# Antibody Fv variants against a bacterial acylphosphatase

The binder, an antibody Fv, covered the β-sheet face of a bacterial acylphosphatase and the loops at its edges. This surface was rich in arginine, with acidic side chains and a few hydrophobic ones lying among the positive charges.

Target sequence: MTRALVFVRGRVQGVGFRWWTRARALELGLVGHARNMADGRVEVLAQGSPEAVQALVDLLREDPSTRSRPGRVDSVVVQHHAPREGLDGFLER

Starting design: VH: QVQLVQSGAEVKKPGASVKVSCKASGYTSDDPIIHWVRQAPGQGLEWMGWIDIDTGGTNYAQKVQGRVTMTADTSTSTAYMDLRSLRSDDTAVYYCARGLVSSDDSVWGQGTTVTVSS VL: DIVMTQTPLSLSVTPGQPASISCKSSQSLERFEGVYDLYWYLQKPGQPPQLLIYEASNRASGVPDRFSGSGSGTDFTLKISRVEAEDVGIYYCMQGLEAPITFGQGTKVEIK

A model of the two together, with the target as the first chain:
């Protein structure tokens, strides 16, 4: 079990990016959220198996996207955190 | 140490435009966002929007949407805020700022006074 | 939009006495696991705002330890344990959780 807080910069707000990220996270069995930040970034919180978390990060980083990722990703910064119990679902926020 | 230096005071008539500059100097930051915040005389602070000086991406506050254009010149590390169709209630000190959100350090320009009067 | 409400709007303090300013948001400012996107600024006369407290409770570099921030959810407080003459000005809370970024109305602190 691992937990990542991922900051995505680029043209990622208002383009369906959070919806797309949630769809990929649900396919991977991840819990967390994708949330618009006030400075134009998207904050992605993902918790699950190390393999599933890494797979989501890889999808966010790849260029070009193999999964029709909307918008444009310019940078991805990953912070690791201790896993937390009681999380449910993956939310757009 | 990052500093933000703004252009000088402006006096305008209603209906005119004003363009305020904000030059970043000092060490390069990996936060490319410059916010614009204004303060009418004797009033509080009002956020106007931000520009990403690396990409030119912007987000404008609804109150100024359609009248504001923010641009940047990456070669000079300078952000610009152009406000059109000026009204008397646009009279304010206009600030640029870096590190406004999710940051332990906030840097503000010295402010640019814009006076709109007939 | 997140509405930020400060009380009081004006405060007259005898030097050396404590001051307390309340900031209430119309919705929770929790960004992530006890991290609140609530900021306190001081605007001294004739100056731009300067950051005092970031993320509700952390002092910015160079800010004296007589300033402290606390609170969670929608209710936040800035305290000055002993007000000094250099502390006069207008204090603003600000939320950075979502655009549009919004400020409280300001609290003017004066020495009496």
């Amino acid at each position: 079990m691992t937990r990542a807080l991922v900051f995505v910069r680029g043209r990622v707000q208002g383009v369906g990016f959070r919806w797309w990220t949630r769809a990929r996270a649900l396919e991977l069995g991840l819990v967390g959220h994708a949330r618009n930040m006030a400075d134009g970034r998207v904050e992605v919180l993902a918790q699950g198996s190390p393999e599933a978390v890494q797979a989501l990060v890889d999808l966010l980083r790849e260029d070009p996207s193999t999964r029709s990722r909307p918008g444009r990703v310019d940078s991805v910064v990953v912070q690791h955190h201790a896993p937390r119990e009681g999380l449910d679902g993956f939310l757009e926020r | 140490q990052v500093q933000l230096v703004q252009s000088g005071a402006e006096v305008k008539k209603p209906g005119a435009s004003v363009k305020v500059s904000c030059k970043a100097s000092g060490y390069t930051s990996d936060d490319p966002i410059i916010h614009w915040v204004r303060q009418a005389p004797g009033q509080g602070l009002e956020w106007m929007g931000w520009i990403d000086i690396d990409t030119g991406g912007t987000n404008y506050a609804q109150k100024v949407q359609g009248r504001v254009t923010m641009t940047a010149d990456t070669s000079t590390s300078t952000a610009y805020m152009d406000l059109r169709s000026l009204r008397s209630d646009d009279t304010a000190v206009y600030y640029c700022a870096r590190g406004l959100v999710s940051s332990d350090d906030s840097v503000w320009g010295q402010g640019t006074t814009v006076t709109v009067s007939s | 939009d997140i509405v930020m409400t400060q009380t009081p709007l004006s405060l007259s303090v005898t030097p050396g006495q404590p001051a307390s300013i309340s900031c209430k948001s119309s919705q929770s400012l929790e960004r992530f696991e006890g991290v609140y996107d609530l900021y306190w600024y001081l605007q001294k006369p004739g100056q731009p705002p300067q950051l005092l407290i970031y993320e509700a409770s952390n002092r910015a570099s160079g800010v004296p330890d007589r300033f402290s921030g606390s609170g969670s959810g929608t209710d936040f407080t800035l305290k000055i344990s002993r007000v000094e003459a250099e502390d006069v000005g207008i204090y603003y809370c600000m939320q950075g959780l979502e655009a549009p970024i919004t400020f409280g109305q300001g609290t003017k602190v004066e020495i009496k």

All structures and binding outcomes here were computed by a model, not measured. Binder residues carry H: for the heavy chain or L: for the light chain, and target residues have no prefix. Numbering runs sequentially along each chain and follows no antibody scheme. Each step was made from the best design so far and compared with it.

## Step 1: L:R31Y and L:F32Y

With L:R31Y and L:F32Y together in CDR-L1, the Fv was far less likely to bind, by the model. L:R31 had formed a salt bridge with E43 while lying against the like-charged R35, and L:F32 had rested on L5 and H81. The variant could not be placed reliably, so its contacts were unknown. Losing the charge pair or bringing a hydroxyl near L5 could each have hurt. The starting design was retained.

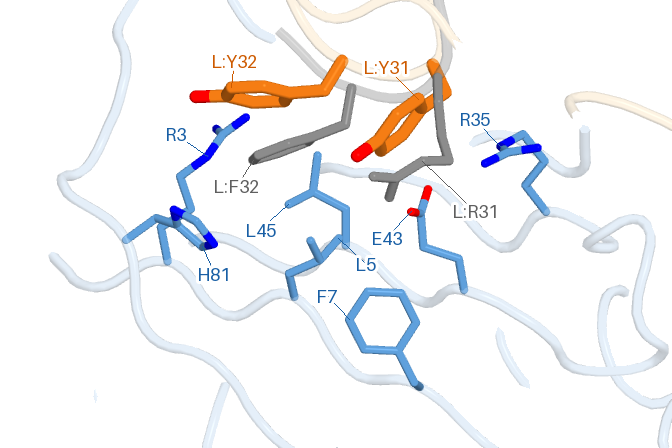
L:R31Y and L:F32Y overlaid on the earlier pose near L5, R35, E43 and H81, with old side chains in gray, new ones in orange and target residues in blue. These views use one predicted model apiece and draw its polar contacts as dashes; the description keeps to bonds found in a majority of the models.

## Step 2: L:E33Q

The model judged L:E33Q, in CDR-L1, less likely to bind. The glutamate had made salt bridges with R3 and R84, whereas glutamine made a backbone hydrogen bond with R84 and touched L87. Elsewhere, L:F32 left H81, and H:D31 came close to the similarly charged D39. Glutamine is about the size of glutamate but neutral, so the missing charge was the probable cause. The substitution was dropped.

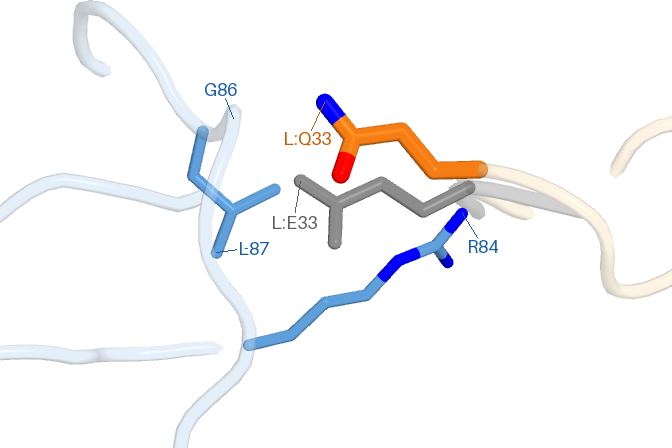
L:E33Q beside R84, G86 and L87, with the old binder overlaid on the new pose.

## Step 3: L:A99D

L:A99D, in CDR-L3, made predicted binding far less likely. The alanine had only grazed A38, and the variant had no dependable pose. Aspartate may have been too large for a spot so near the target loop, and its charge may have been repelled by D39. Alanine stayed.

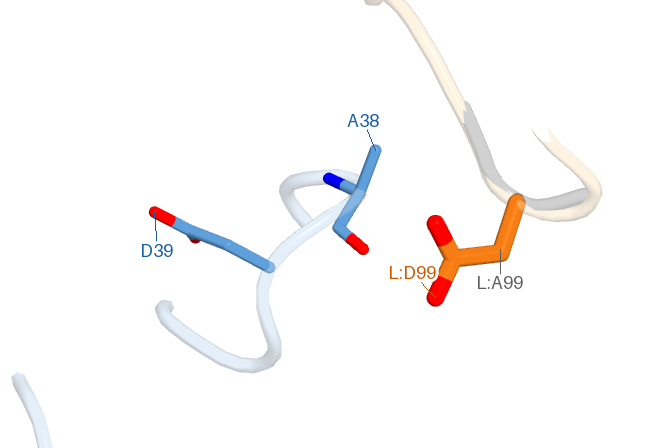
L:A99D on the earlier pose, next to A38 and D39.

## Step 4: H:P32A and L:R31G

Combining H:P32A in CDR-H1 with L:R31G left the design far less likely to bind, according to the model. The proline had lain against R9, and the arginine had paired with E43. No trustworthy complex emerged. Glycine could not keep the salt bridge, and both substitutions may have loosened their loops, but their effects could not be separated. Neither was kept.

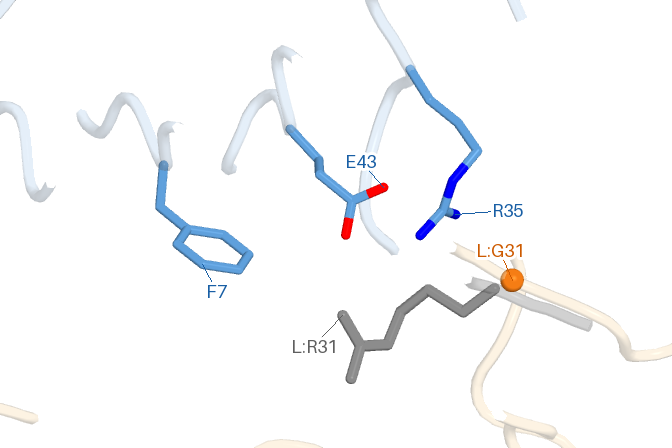
L:R31G on the earlier pose, with F7, R35 and E43.

## Step 5: H:V101T and L:F32Y

The variant with H:V101T in CDR-H3 and L:F32Y was computed to be far less likely to bind. H:V101 had sat against D39, and L:F32 against L5 and H81; the new contacts were unresolved. Each substitution put a hydroxyl on a nonpolar side chain, which can be costly to bury without a hydrogen-bond partner. Either could have been responsible, and both were discarded.

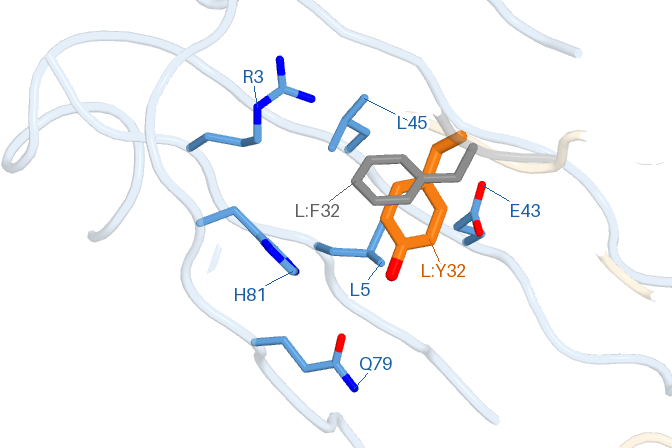
L:F32Y among L5, E43, L45 and H81.

## Step 6: H:V101T and L:R31Y

Pairing H:V101T with L:R31Y also made binding far less likely, by the model. The substitutions replaced the valine that met D39 and the arginine that bridged to E43, and the Fv's position became uncertain. Both had so far appeared only in pairs, so neither could be singled out. The starting design remained the best so far.

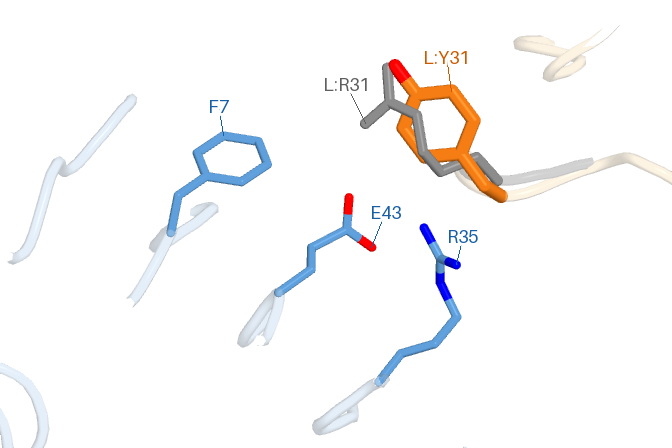
L:R31Y superimposed on the earlier pose, near F7, R35 and E43.

## Step 7: H:D52G and L:A99D

The model rated H:D52G in CDR-H2, together with L:A99D, far less likely to bind. H:D52 had held no steady contact, L:A99 had just brushed A38, and the variant gave no reliable pose. L:A99D had already caused a large drop alone, so this step said little about the glycine. The pair was set aside.

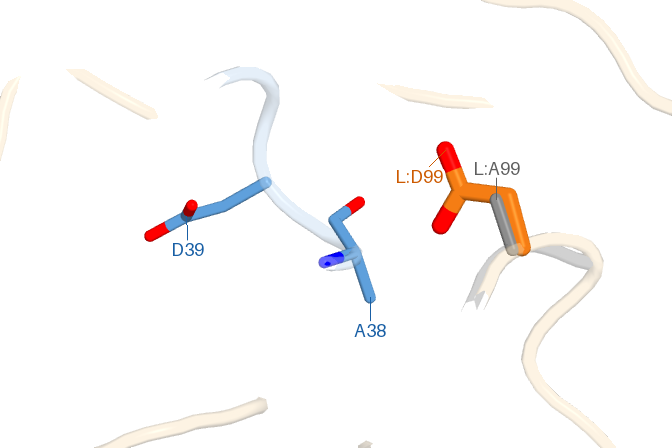
L:A99D with A38 and D39, shown on the earlier pose.

## Step 8: L:L97M and L:A99E

After L:L97M and L:A99E, both in CDR-L3, binding was predicted to be far less likely. L:L97 had made a backbone hydrogen bond with R35, which methionine could in principle have kept, but there was no credible pose to check. Glutamate, like aspartate, added bulk and negative charge near A38 and D39. That was a plausible explanation, although the pair did not isolate it. Neither was carried forward.

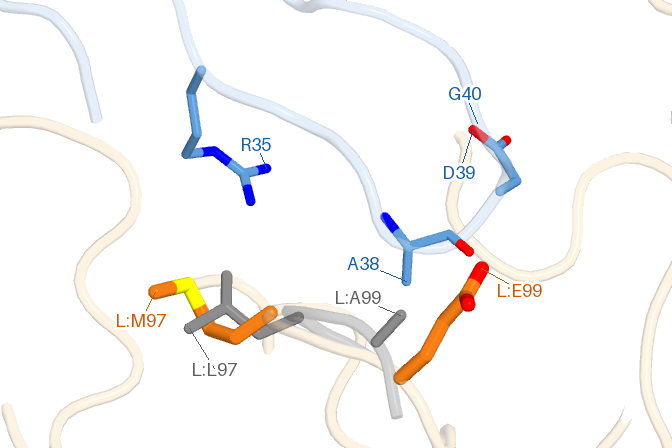
L:L97M and L:A99E beside R35, A38, D39 and G40.

## Step 9: H:P32V and L:E33W

With H:P32V and L:E33W, the Fv was more likely to bind, by the model. Valine lay against R9 as proline had, while tryptophan gave up the salt bridges to R3 and R84 and leaned on R84 instead.

Contacts also shifted elsewhere. H:D52 and H:D54 formed salt bridges with R9, and H:V101 gained a backbone hydrogen bond with R41, while L:F32 lost H81 and L:I101 eased away from A38. The new acidic contacts around R9 may have outweighed the losses, though neither substitution could be credited alone. This became the best design so far.

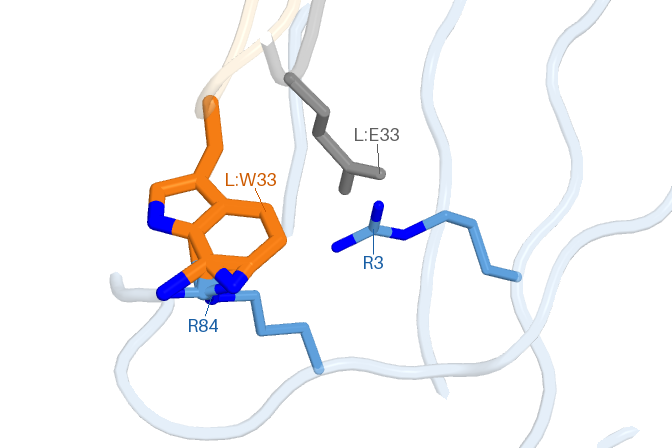
L:E33W next to R3 and R84.

## Step 10: L:R31Y

On its own, L:R31Y made the new design far less likely to bind in the model. The arginine had fitted against R35 and E43, with a salt bridge to E43 and a backbone hydrogen bond to R93. The tyrosine variant could not be positioned with confidence. This single substitution suggested that pairing with E43 was worth more than any relief from repulsion by R35, although the ring might also have fitted poorly. Arginine was kept.

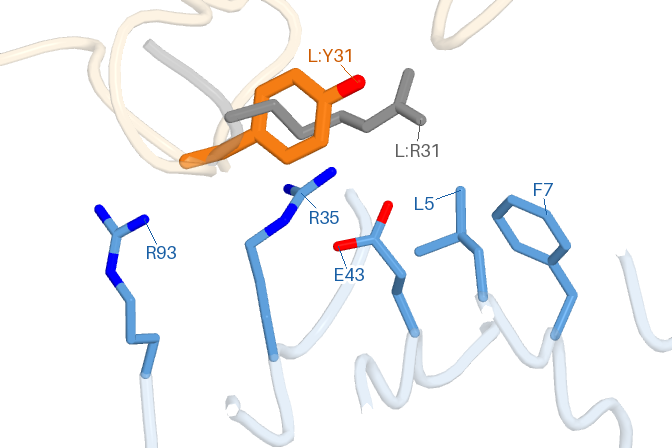
L:R31Y surrounded by L5, F7, R35, E43 and R93.

## Step 11: L:I101M

L:I101M, in CDR-L3, gave a variant that the model found far less likely to bind. The isoleucine had made only glancing contact with A38, and no reliable pose was obtained with methionine. So slight a contact did not explain the drop; the branched side chain may have helped hold the loop in shape. Isoleucine stayed.

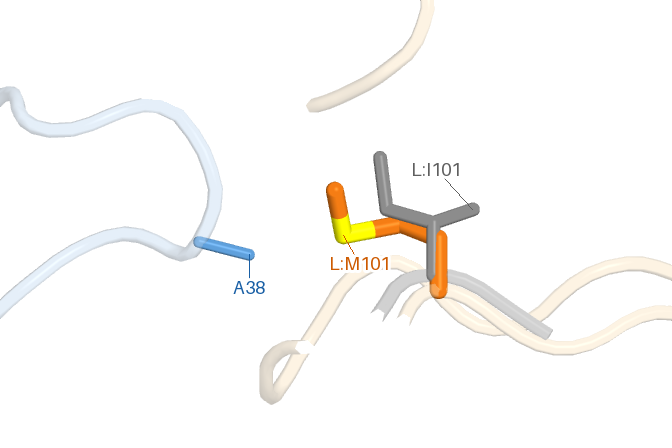
L:I101M beside A38.

## Step 12: H:T55S and L:E30Q

H:T55S in CDR-H2 and L:E30Q in CDR-L1 together made predicted binding more likely. The threonine had skimmed R9, R72 and D74, and serine skimmed only R72 and D74. Glutamine preserved the glutamate's backbone hydrogen bond with R93. Elsewhere, H:D52 came near D74, a pairing of like charges that would not normally help. The contacts therefore left the gain unexplained. Both substitutions were carried forward.

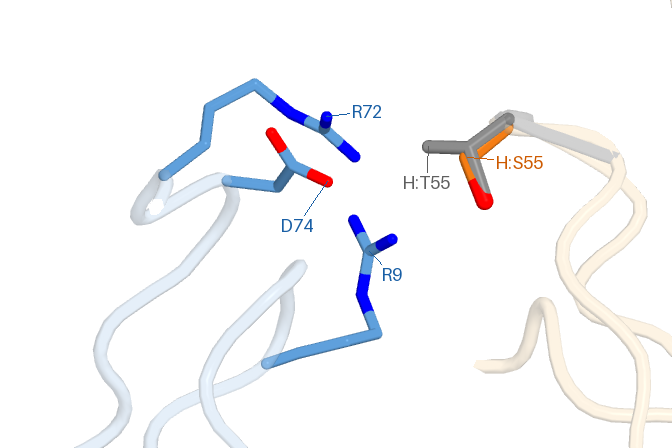
H:T55S near R9, R72 and D74.

## Step 13: L:A99M

By the model, L:A99M was less likely to bind than the best design so far. Alanine by now sat against A38, and methionine met the same residue without gaining another partner. Since methionine is uncharged, the result suggested that bulk alone was unwelcome here, and that charge may have added to the larger drop with aspartate. The substitution was not kept.

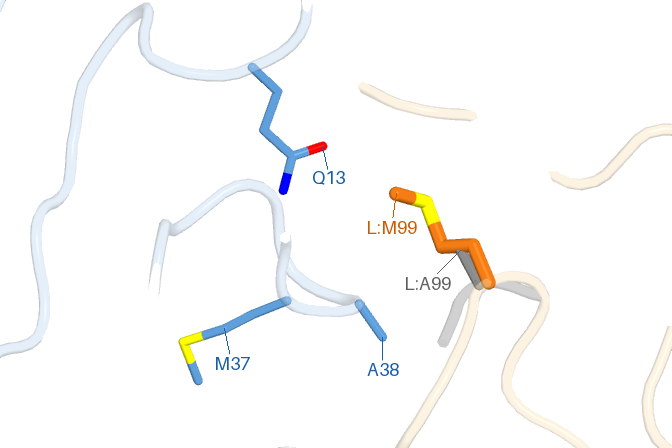
L:A99M with Q13, M37 and A38.

## Step 14: L:W33E

L:W33E, a return to the starting residue, made the Fv more likely to bind, according to the model. Tryptophan had simply rested on R84. Glutamate kept that contact, added a backbone hydrogen bond with R84 and restored the salt bridge to R3. Glutamate had now outranked both glutamine and tryptophan, which pointed to a preference for negative charge beside these arginines. It also suggested that step 9 had improved despite its tryptophan, although H:P32V was never tested alone. This variant became the best design so far.

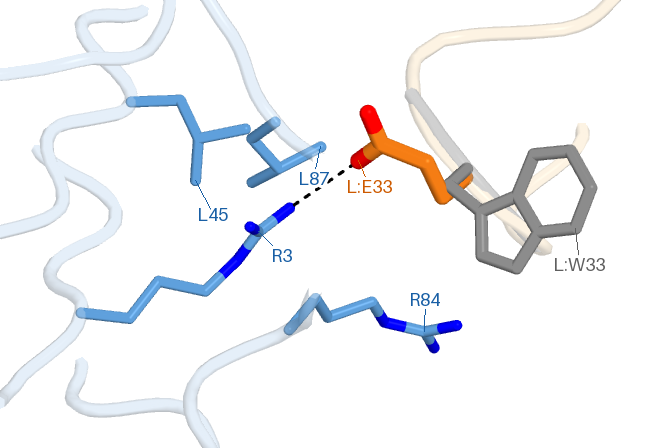
L:W33E among R3, L45, R84 and L87.

## Step 15: H:S102V and L:A99L

With H:S102V in CDR-H3 and L:A99L, modelled binding became far less likely. The serine had scarcely reached F7, R35 and M37, whereas valine pressed against F7 and M37. Leucine met A38 as alanine had. Meanwhile H:I33 moved from R9 to D39, H:D52 drew away from D74, and L:Q30 lost its backbone hydrogen bond with R93. The larger side chains may have nudged the Fv out of position despite the added hydrophobic contact, but the share of each was unknown. Both were dropped.

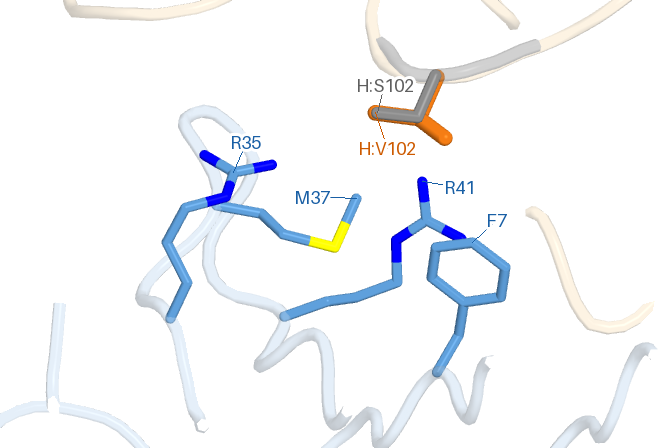
H:S102V beside F7, R35, M37 and R41.

## Step 16: L:R31H and L:F32E

The combination of L:R31H and L:F32E was far less likely to bind, by the model. L:R31 had engaged E43 and R93, and L:F32 had nestled against L5, H33 and L45. The variant's placement was unreliable. Histidine, shorter and mostly neutral, was probably a poor partner for E43, and glutamate would have brought charge to a largely nonpolar patch. Either could have caused the drop, and neither was retained.

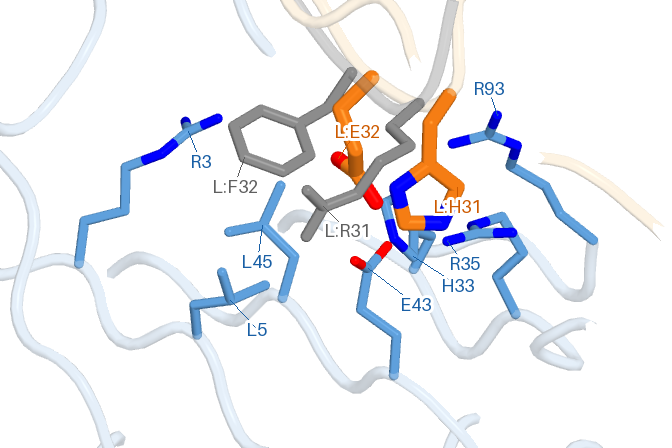
L:R31H and L:F32E on the earlier pose, with L5, H33, R35, E43, L45 and R93.

## Step 17: L:R31Y

Applied to the best design so far, L:R31Y again made predicted binding far less likely. Arginine had still held the salt bridge with E43 and the backbone hydrogen bond with R93, and tyrosine yielded no dependable pose. The nearby changes to L:Q30 and L:E33 had apparently not made the arginine dispensable, and it stayed.

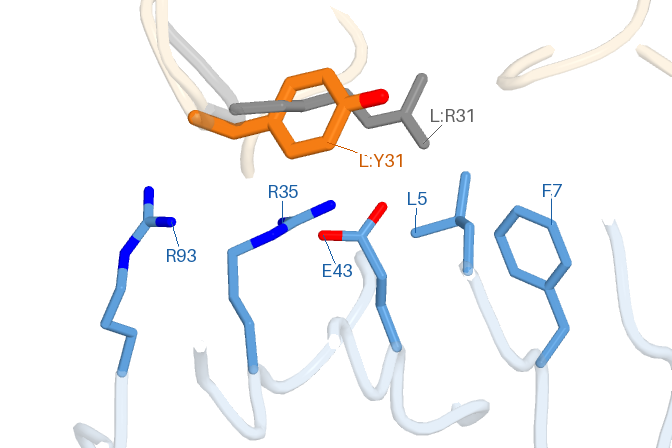
L:R31Y overlaid on the earlier pose, with L5, F7, R35, E43 and R93.

## The design with H:P32V, H:T55S and L:E30Q

The best design overall came from step 14. It differed from the start by H:P32V, H:T55S and L:E30Q. By the model it was far more likely to bind than the starting design, and its interface was predicted with confidence.

Final design: VH: QVQLVQSGAEVKKPGASVKVSCKASGYTSDDVIIHWVRQAPGQGLEWMGWIDIDSGGTNYAQKVQGRVTMTADTSTSTAYMDLRSLRSDDTAVYYCARGLVSSDDSVWGQGTTVTVSS VL: DIVMTQTPLSLSVTPGQPASISCKSSQSLQRFEGVYDLYWYLQKPGQPPQLLIYEASNRASGVPDRFSGSGSGTDFTLKISRVEAEDVGIYYCMQGLEAPITFGQGTKVEIK

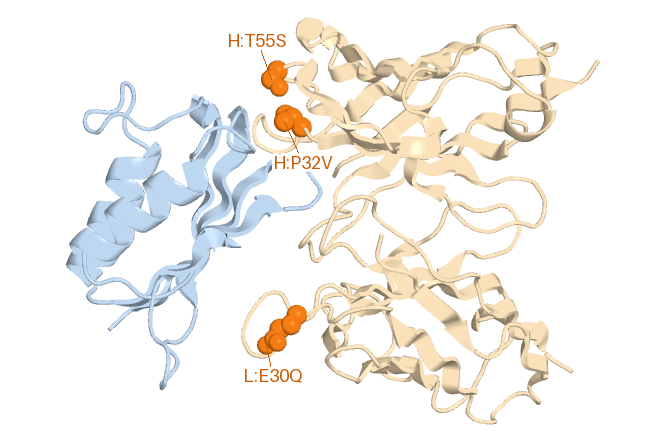
The whole final complex, with the target in pale blue, the binder in pale orange and the side chains of H:V32, H:S55 and L:Q30 as orange spheres.

## What the predictions favored for this target

In CDR-L1, the predictions favored matched charges: arginine at L:31 to pair with E43, and glutamate at L:33 to face R3 and R84. Single substitutions supported both preferences. Between them, L:F32 laid a nonpolar ring on L5, H33 and L45, although it was only ever changed alongside another residue. L:Q30 and L:R31 added backbone hydrogen bonds with R93, as L:L97 did with R35.

On the heavy chain, the favored design surrounded R9 with the acidic H:D52 and H:D54 and the branched, nonpolar H:V32 and H:I33, while H:D30 hydrogen-bonded to S75. The aromatic H:W50 and the compact H:V101 held the stretch from A38 to R41. These roles rested on modelled contacts, since no heavy-chain substitution was tested alone.

Beside A38, the predictions favored a small alanine at L:99 and isoleucine over methionine at L:101, even where the direct contact was slight. They argued against bulky or acidic side chains at L:99, neutral ones at L:33, and giving up the arginine at L:31.